The target, UPF0125 protein DZC52_14130 from Pseudomonadota, sets a mixed chemical problem. A binder has to cover a small greasy patch on a strand while satisfying a polar glutamine and several positively charged arginines close by. A neighboring loop adds an aromatic ring and exposed backbone. The binder is a 75-residue helical minibinder, and each design below makes two swaps in the incumbent, the best design so far. Both the structures and the directions of change in binding are computed; no measurement has confirmed them.

Target sequence: MAAERIAIEVAAALPGRQVVVPLEVPRGTTLAQAVVLADLPAKLPGLEVDENRLGVFGTRRRPDEAVAEGDRVEVYRPLTADPKEVRRQLAELARARKGKG

Starting binder sequence: PKFSKKQIEELREIIREQYLKRYGKPISEEILNKLVKVLRKYNEKHGVKSPEDAYINLMLEAGGMSSEEIILVYQ

A model of the two together, with the target as the first chain:
């Protein structure tokens, strides 16, 4: 049989602009490979892709993980807030609500 | 631009579907309502045209934050 191909999307954004690129890729394609195949520089000039900032449906994933049928691979923008710091602040807020405001 | 009543219902459905895909369980009404407020505020600030576009744009900006982290940061 011919190489098995699966349908995915790659999503990326700049402030006020986003693209969602449909792709058909061979089974076994990684997140990093999918992002390259989407040709994002042509679609969003000025976009900087950090392969360590990729995910699927809101969950961070490693760039060498294989995509699955129906995945939306997401190219995240650089964060202005550290997720560990945000989670620590969330825990602090939860404790403060138990005491009082 | 503000979302219409119909667009708010569409946004609620998008959030329900995406939360289920992400967490494998249905979203609580409490978290849903908070995320709706966040995305309405986000859209007013950024002028995104549709509920789906607003959701995607926020998720890409949030960089893998959990729903509770998003609520904390963006409320």
């Amino acid at each position: 049989m011919a190489a098995e191909r699966i349908a995915i999307e790659v999503a990326a954004a700049l402030p006020g602009r986003q693209v969602v690129v449909p792709l058909e890729v061979p089974r076994g394609t990684t997140l990093a490979q999918a992002v390259v195949l989407a040709d994002l520089p042509a679609k969003l000039p000025g976009l900087e892709v950090d392969e360590n900032r990729l995910g699927v449906f809101g969950t961070r994933r490693r760039p060498d993980e294989a995509v699955a049928e129906g995945d939306r691979v997401e190219v995240y923008r650089p964060l202005t807030a550290d997720p560990k710091e945000v989670r620590r602040q969330l825990a602090e807020l939860a404790r403060a609500r138990k005491g009082k405001g | 631009p503000k979302f219409s009543k119909k667009q708010i219902e569409e946004l609620r459905e998008i959030i329900r579907e995406q939360y289920l895909k992400r967490y494998g369980k249905p979203i609580s009404e409490e978290i849903l309502n908070k995320l709706v407020k966040v995305l309405r505020k986000y859209n007013e600030k950024h002028g995104v045209k549709s509920p789906e576009d607003a959701y995607i744009n926020l998720m890409l900006e949030a960089g893998g934050m959990s729903s509770e982290e998003i609520i904390l940061v963006y409320q």

In the starting model, the binder's helix 3 lies at the center. Its Leu60 covers the target's Ala11, Ala12 and Ala13 and touches Glu74 and Tyr76, while its Glu61 forms a salt bridge with the target's Arg77. The binder's Asn57 hydrogen-bonds to the target's Gln18. From helix 1, the binder's Gln18 hydrogen-bonds to the target's Arg72, and its Arg22 reaches the loop at Phe57 and Gly58. Helix 4 makes outlying contacts through Glu69, Leu72 and Val73.

## Design 1: positions 61 and 73

The swaps are glutamate 61 to aspartate in helix 3 and valine 73 to isoleucine in helix 4. Together they are predicted to bind better, and both carry forward. Asp61 keeps the salt bridge with the target's Arg77, as expected when one acid replaces another. Ile73 only grazes the target's Val86, which Val73 had rested against, and Glu69 loses its salt bridge with the target's Arg87. Arg22 now also lies against the target's Phe57, but the contacts don't clearly explain the gain.

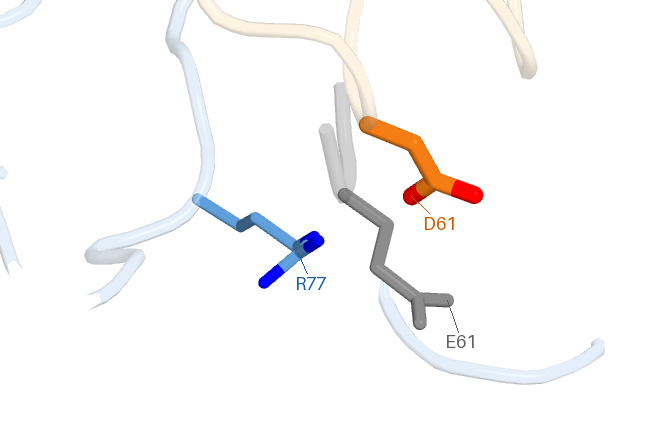
Glutamate 61 to aspartate, with the old side chain in gray, the new one in orange and the target's Arg77 in blue. Throughout, dashed lines are the polar contacts of just the one model drawn; the text follows the consensus of the predictions, so the two can differ.

## Design 2: positions 53 and 72

Here aspartate 53 becomes glutamate in helix 3, and leucine 72 becomes proline in helix 4. Predicted affinity rises, so this pair joins the incumbent. The binder's backbone at 53 still hydrogen-bonds to the target's Gln18, although the side chain's own hydrogen bond is gone. Pro72 gives up Leu72's contact with the target's Leu90. Nearby, the binder's Ile56 now rests against the target's Gln18, a modest gain that may not be the whole reason.

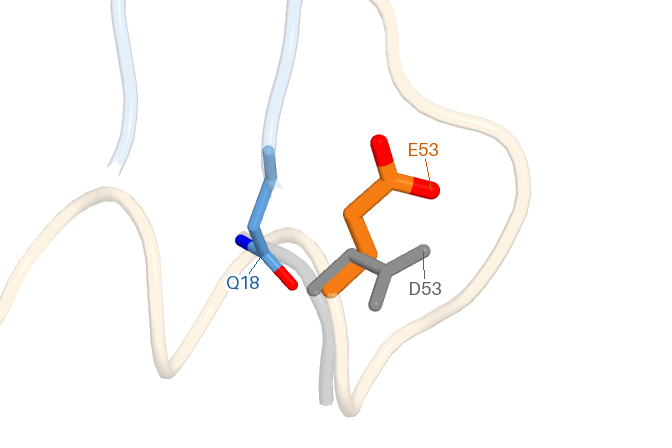
Aspartate 53 to glutamate beside the target's Gln18.

## Design 3: positions 55 and 73

Two swaps are made: tyrosine 55 to aspartate in helix 3 and isoleucine 73 to threonine in helix 4. The design is strongly disfavored by the calculation, and the incumbent stays. Tyr55 had only a light touch on the target's Arg72, and Ile73 had no lasting contact. With the swaps, the model no longer places the binder reliably. An acid near an arginine looks reasonable on charge alone, so the contacts leave this result unexplained.

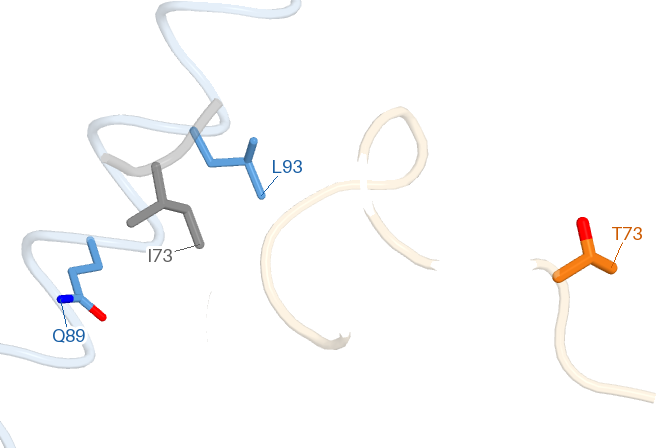
Isoleucine 73 to threonine, laid onto the earlier design's pose, with the target's Gln89 and Leu93.

## Design 4: positions 22 and 60

Arginine 22 changes to histidine in helix 1, and leucine 60 changes to methionine in helix 3. This is expected to be a much weaker binder, so neither swap is kept. Arg22 had hydrogen-bonded to the target's Thr59 and to the backbone of Phe57 and Gly58, while Leu60 covered Ala11 and Ala12. No trustworthy placement remains to show what replaces those contacts. Histidine is shorter than arginine and may not span the same loop, but the two effects can't be separated.

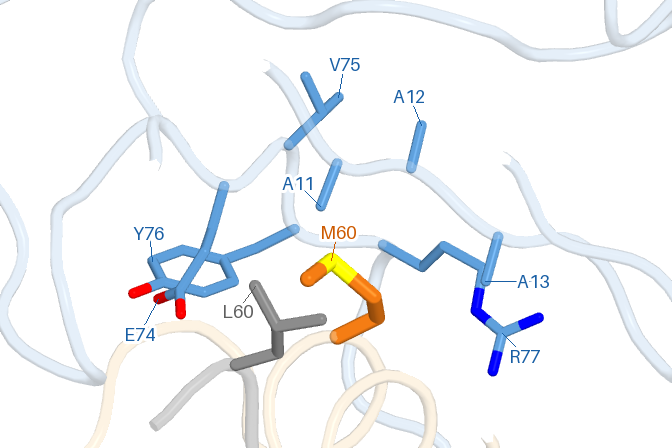
Leucine 60 to methionine, with the target's Ala11, Ala12, Ala13, Glu74, Val75, Tyr76 and Arg77.

## Design 5: positions 60 and 65

The swaps are leucine 60 to threonine in helix 3 and methionine 65 to serine in the following loop. Predicted affinity falls sharply, and the incumbent is unchanged. Leu60 had rested against the target's Ala11, Ala12, Glu74 and Tyr76; Met65 had only grazed Gly58. The modelled pose is now uncertain. Threonine is smaller and more polar than leucine, which probably suits the alanine patch less well, though the serine may contribute too.

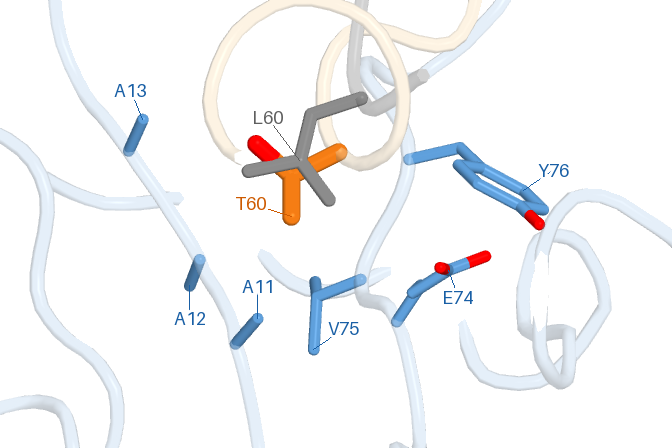
Leucine 60 to threonine, laid onto the earlier design's pose, with the target's Ala11, Ala12, Ala13, Glu74, Val75 and Tyr76.

## Design 6: positions 22 and 73

This design combines arginine 22 to valine in helix 1 with isoleucine 73 to asparagine in helix 4. It is predicted to bind far worse, and the incumbent holds. Arg22 had served the target's 57–59 loop with both hydrogen bonds and side-chain contact, whereas Ile73 had no steady partner. The new pose can't be read with confidence. Valine's side chain can't hydrogen-bond, a likely part of the problem, but asparagine 73 isn't cleared of blame.

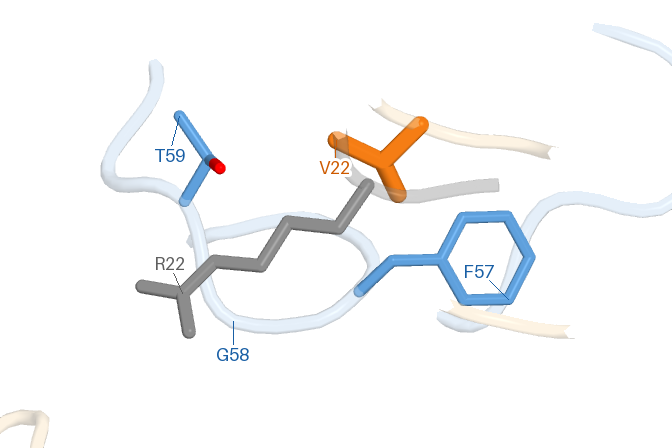
Arginine 22 to valine, laid onto the earlier design's pose, with the target's Phe57, Gly58 and Thr59.

## Design 7: positions 59 and 73

Methionine 59 goes to tryptophan in helix 3, and isoleucine 73 goes to leucine in helix 4. The calculation disfavors the pair by a wide margin, and neither is adopted. Met59 had made only glancing contacts with the target's Gly58, Arg72, Glu74 and Tyr76, and Ile73 none that lasted. The binder's placement becomes unreliable. Tryptophan's extra bulk may be hard to fit at position 59, though the model can't show this directly.

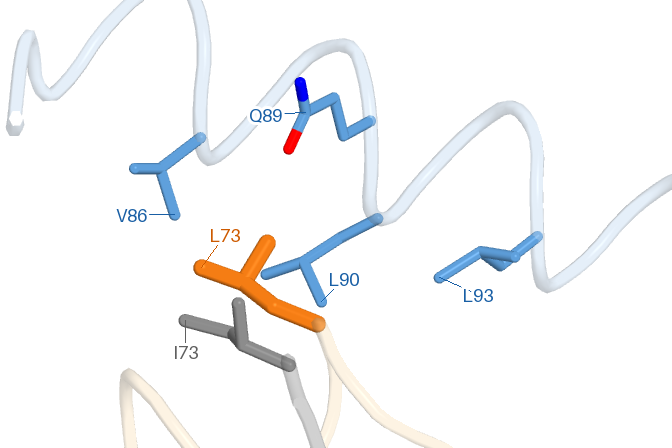
Isoleucine 73 to leucine, with the target's Val86, Gln89, Leu90 and Leu93.

## Design 8: positions 56 and 60

Both swaps fall in helix 3: isoleucine 56 to phenylalanine and leucine 60 to glutamine. The result is expected to be a much weaker binder, so the incumbent remains. Ile56 had lain against the target's Gln18 and Arg72, and Leu60 against Ala11, Ala12, Glu74 and Tyr76. Neither new contact set can be trusted. Glutamine brings polarity to a greasy spot, a plausible cost, while the larger phenylalanine may add its own.

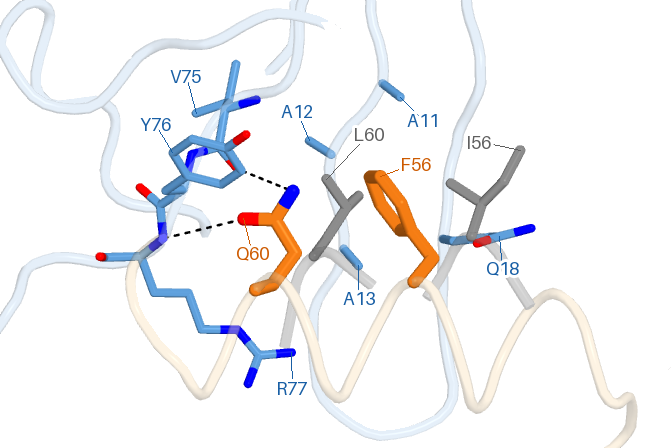
Leucine 60 to glutamine and isoleucine 56 to phenylalanine, with the target's Ala11, Ala12, Ala13, Gln18, Val75, Tyr76 and Arg77.

## Design 9: positions 56 and 60

Now isoleucine 56 becomes valine and leucine 60 becomes tyrosine, again in helix 3. Predicted binding is far worse, and both swaps are dropped. The contacts at stake are Ile56 against the target's Gln18 and Arg72, and Leu60 against the alanine patch. Once more the model offers no dependable pose. Tyrosine is bulkier than leucine and carries a polar hydroxyl, so it may fit this patch poorly; the milder valine swap can't be judged separately.

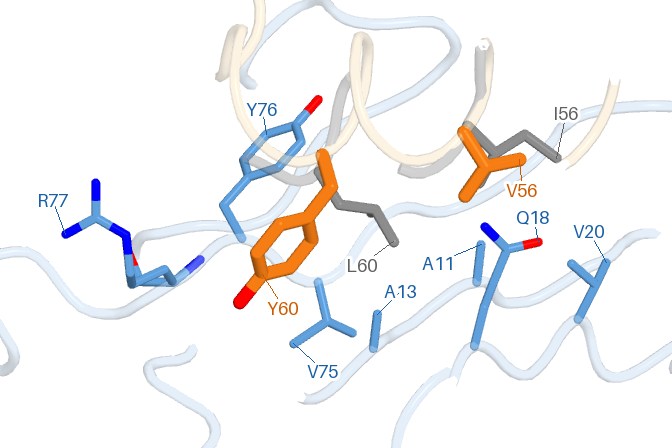
Leucine 60 to tyrosine and isoleucine 56 to valine, laid onto the earlier design's pose, with the target's Ala11, Ala13, Gln18, Val20, Val75, Tyr76 and Arg77.

## Design 10: positions 57 and 73

Asparagine 57 is changed to aspartate in helix 3, and isoleucine 73 to valine in helix 4. The calculation favors this design, which becomes the incumbent with both swaps. Position 57 touches the target's Ala13 and Gln18 only lightly before and after, and position 73, back to its starting residue, still has no steady contact. The contacts therefore say little, but a new negative charge near the target's arginines may help.

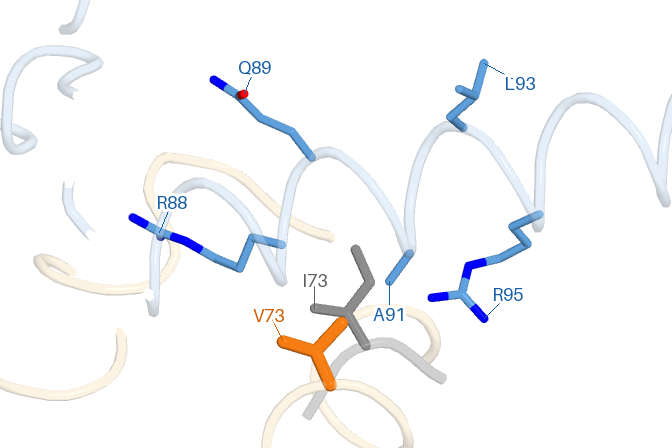
Isoleucine 73 to valine, with the target's Arg88, Gln89, Ala91, Leu93 and Arg95.

## Design 11: positions 61 and 63

The pair is aspartate 61 to serine at the end of helix 3 and glycine 63 to glutamine in the loop beyond. Predicted affinity drops steeply, and the incumbent stands. Gln63 gains hydrogen bonds to the target's Arg60 and to the backbone of Arg77, along with contact against Tyr76. Ser61, however, only rests against Arg77, where Asp61 had formed a salt bridge. Losing that charge pairing may outweigh the new contacts.

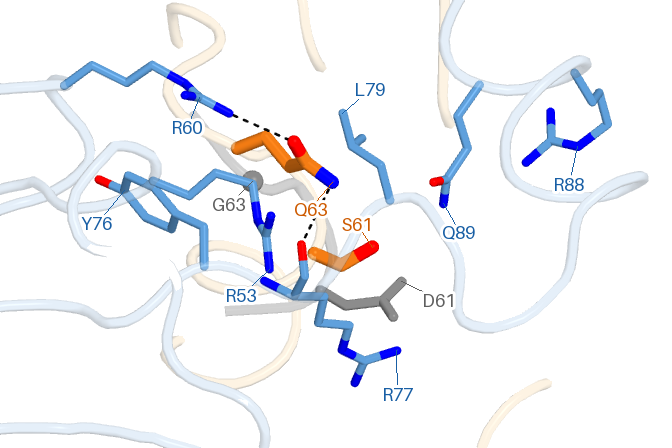
Glycine 63 to glutamine and aspartate 61 to serine, with the target's Arg53, Arg60, Tyr76, Arg77, Leu79, Arg88 and Gln89.

## Design 12: positions 18 and 72

Glutamine 18 is replaced by arginine in helix 1, and proline 72 by glutamate in helix 4. The design is predicted to bind much worse and is set aside. The binder's Gln18 had hydrogen-bonded to the target's Arg72; Arg18 instead leans on Phe57 and puts a like charge close to Arg72. That repulsion is a likely cost. Glu72 merely grazes the target's Arg97, and the whole pose shifts, so the blame can't be assigned to one swap.

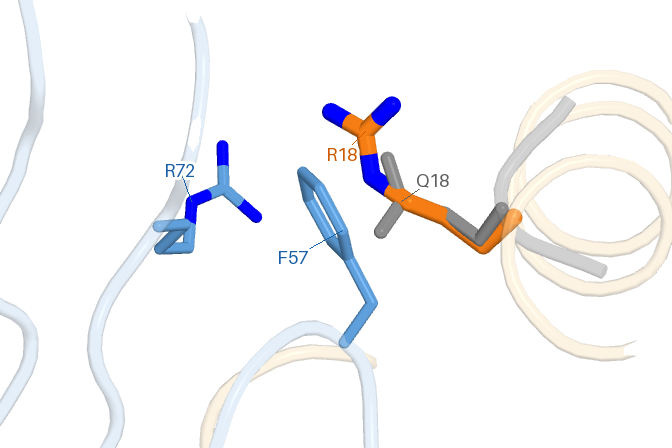
Glutamine 18 to arginine near the target's Phe57 and Arg72.

## Design 13: positions 22 and 63

The two swaps are arginine 22 to threonine in helix 1 and glycine 63 to histidine in the loop after helix 3. This is expected to be a far weaker binder, leaving the incumbent in place. Arg22 had held the target's Phe57, Gly58 and Thr59, while Gly63 lightly touched Arg53, Arg60 and Tyr76. The pose is no longer dependable. Threonine is much shorter than arginine and uncharged, so it may not reach the loop, but histidine 63 could also matter.

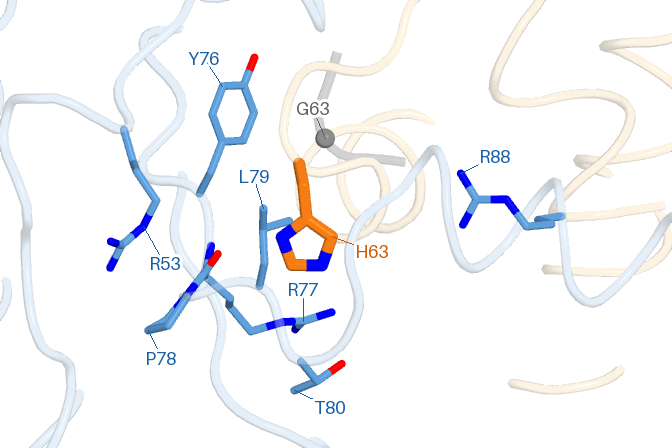
Glycine 63 to histidine, with the target's Arg53, Tyr76, Arg77, Pro78, Leu79, Thr80 and Arg88.

## Design 14: positions 46 and 74

Histidine 46 turns into asparagine in helix 2, and tyrosine 74 into glutamine in helix 4. The calculation strongly disfavors them together, and neither is carried forward. Neither position has steady target contact before or after. The pose shifts, yet the binder's Lys45 gains contact with the target's Leu93, and Asp57 gains a hydrogen bond to Gln18. These contacts don't account for the loss.

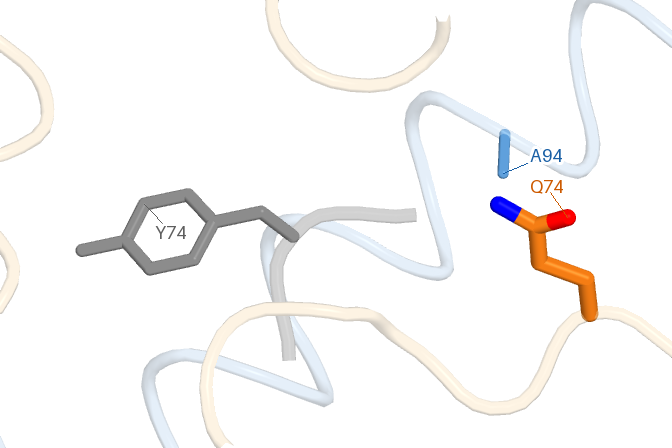
Tyrosine 74 to glutamine near the target's Ala94, with the old binder laid onto the new pose.

## Design 15: positions 22 and 53

Arginine 22 becomes tyrosine in helix 1, and glutamate 53 becomes threonine in helix 3. Predicted binding is far worse, so the incumbent is retained. Arg22 had combined contact with the target's Phe57 and Gly58 with hydrogen bonds into the loop; the backbone at 53 had hydrogen-bonded to Gln18. No clear placement survives. Tyrosine is aromatic but lacks arginine's positive charge, which may matter here, while the threonine's share is unknown.

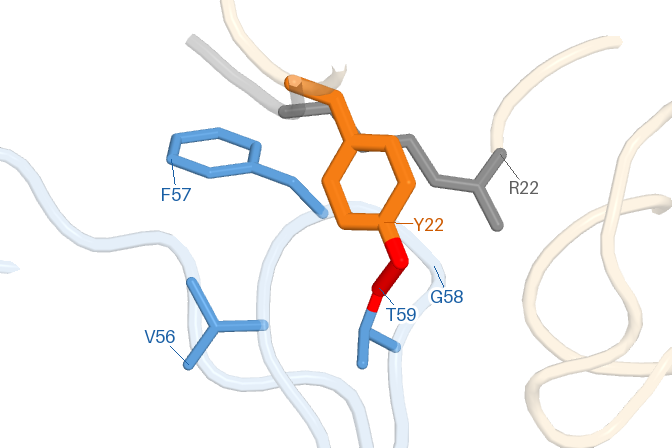
Arginine 22 to tyrosine, with the target's Val56, Phe57, Gly58 and Thr59.

## Design 16: positions 45 and 64

Lysine 45 is swapped for glutamate in helix 2, and glycine 64 for glutamine in the loop after helix 3. Predicted affinity falls by a large margin, and the incumbent is kept. Position 45 has no steady contact either way, and position 64 makes only light ones. The pose shifts, costing Arg22 its hydrogen bond to the target's Thr59 and Leu60 its contact with Tyr76. Glutamine's added bulk in the loop may contribute.

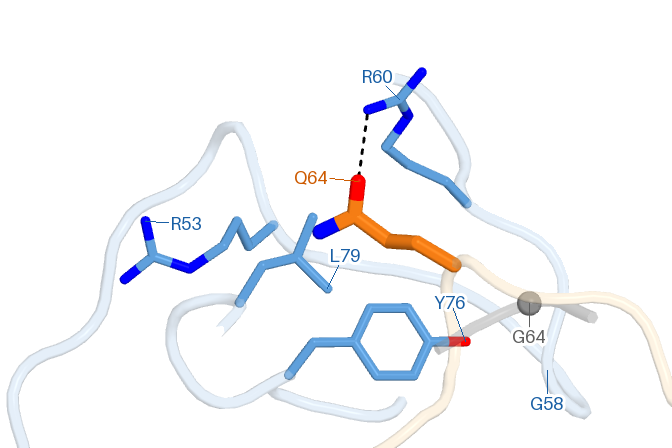
Glycine 64 to glutamine, with the target's Arg53, Gly58, Arg60, Tyr76 and Leu79.

## Design 17: positions 40 and 48

Arginine 40 changes to lysine in helix 2, and valine 48 to phenylalanine in a loop. The pair is predicted to bind better, and both swaps enter the incumbent. Neither residue has steady target contact. Elsewhere, Glu53 now rests against the target's Gln18, and the backbone at Asp57 hydrogen-bonds to Arg77, while Leu60 loses its contact with Tyr76. Any benefit from the swaps must be indirect, and the contacts don't show how it arises.

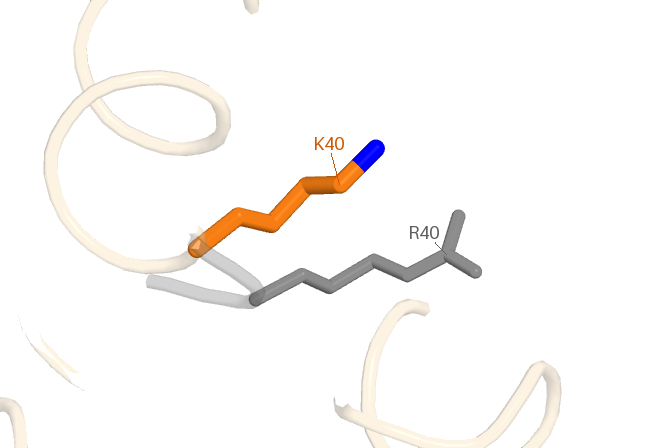
Arginine 40 to lysine, with no target residue close enough to be drawn.

## Design 18: positions 18 and 53

Glutamine 18 becomes isoleucine in helix 1, and glutamate 53 becomes leucine in helix 3. The design is expected to be a much weaker binder, and the incumbent remains. Ile18 rests against the target's Phe57 but loses the hydrogen bond to Arg72. At 53 the backbone hydrogen bond to the target's Gln18 survives, without the side-chain contact. A greasy residue can't replace glutamine's polar link to Arg72, one plausible reason for the drop.

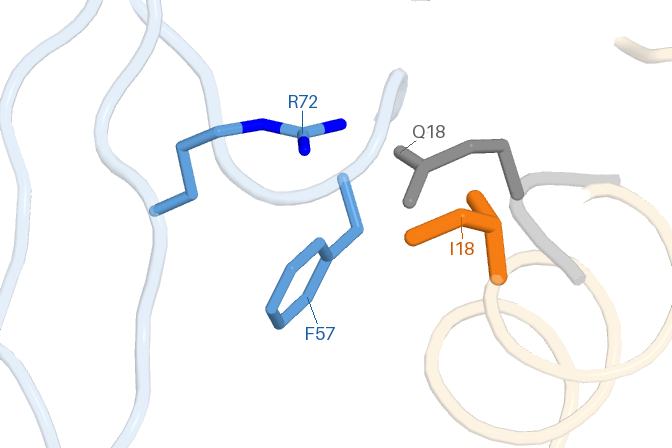
Glutamine 18 to isoleucine near the target's Phe57 and Arg72.

## Design 19: positions 56 and 69

Isoleucine 56 is exchanged for serine in helix 3, and glutamate 69 for aspartate in helix 4. Predicted binding is far worse, and neither swap is taken up. Ser56 gains a hydrogen bond to the target's Gln18 but gives up Ile56's contact with Gln18 and Arg72. The binder's Gln18 also loses its hydrogen bond to Arg72. Position 69 has no steady contact in either version, so the smaller, polar serine is the likelier cause, though not an isolated one.

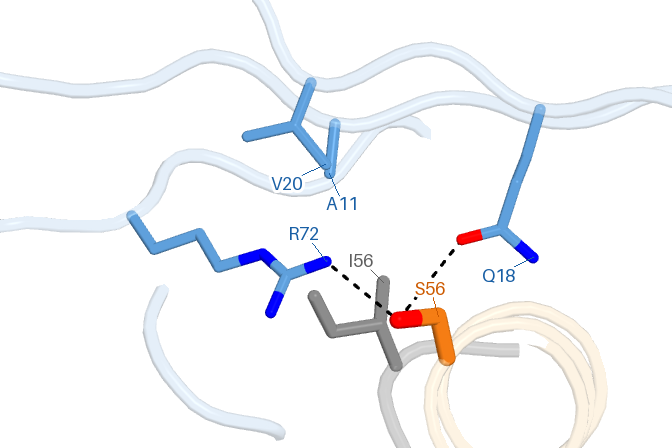
Isoleucine 56 to serine, with the target's Ala11, Gln18, Val20 and Arg72.

## The best design

Design 17 is the overall best, and is predicted to bind far better than the starting binder. It differs from the start by lysine 40, phenylalanine 48, glutamate 53, aspartate 57, aspartate 61 and proline 72. In its model, Asp57 and Asp61 both form salt bridges with the target's Arg77.

Final binder sequence: PKFSKKQIEELREIIREQYLKRYGKPISEEILNKLVKVLKKYNEKHGFKSPEEAYIDLMLDAGGMSSEEIIPVYQ

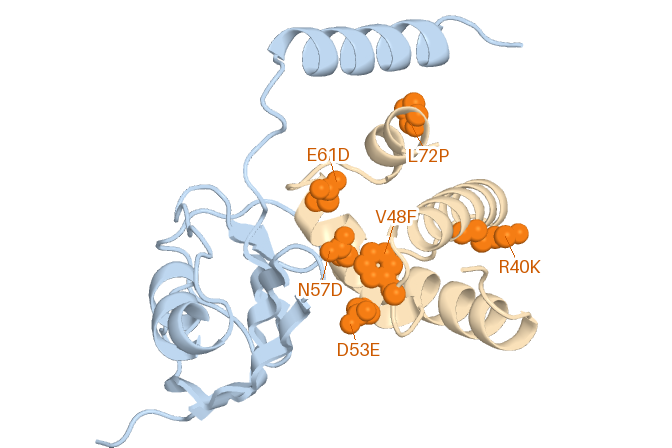
The whole final complex, with the target in pale blue, the binder in pale orange and the side chains that differ from the start as orange spheres.

## What this target wants from a binder

The predictions favor a compact interface built on helices 1 and 3. Every design pairs two swaps, so these lessons describe patterns, not isolated effects.

At position 60, keep leucine against the target's alanine patch. Methionine, threonine, glutamine and tyrosine all appear in much weaker predicted binders. At 56, isoleucine is the safest choice: phenylalanine, valine and serine all come with large predicted losses, although the first two were tried alongside changes at 60.

At position 22, the predictions favor a long, positively charged arginine that can hydrogen-bond into the target's 57–59 loop. Histidine, valine, threonine and tyrosine all accompany large losses. At 18, glutamine suits the target's Arg72; avoid arginine, which brings like charges together, and isoleucine, which loses the polar link.

Facing the target's Arg77, acids at 57 and 61 make chemical sense. Either acid is compatible with the salt bridge from 61, while serine there coincides with a large loss. Glutamate at 53 belongs to the best design, but its backbone makes the hydrogen bond to the target's Gln18, so the side chain's role is less certain.

Leave the glycines at 63 and 64 alone unless there is good reason: larger residues there accompany losses, even when glutamine 63 adds contacts. Finally, don't treat positions without target contact as free. Swaps at 46 and 74 come with a large predicted loss, and those at 40 and 48 with a gain, neither explained by the contacts.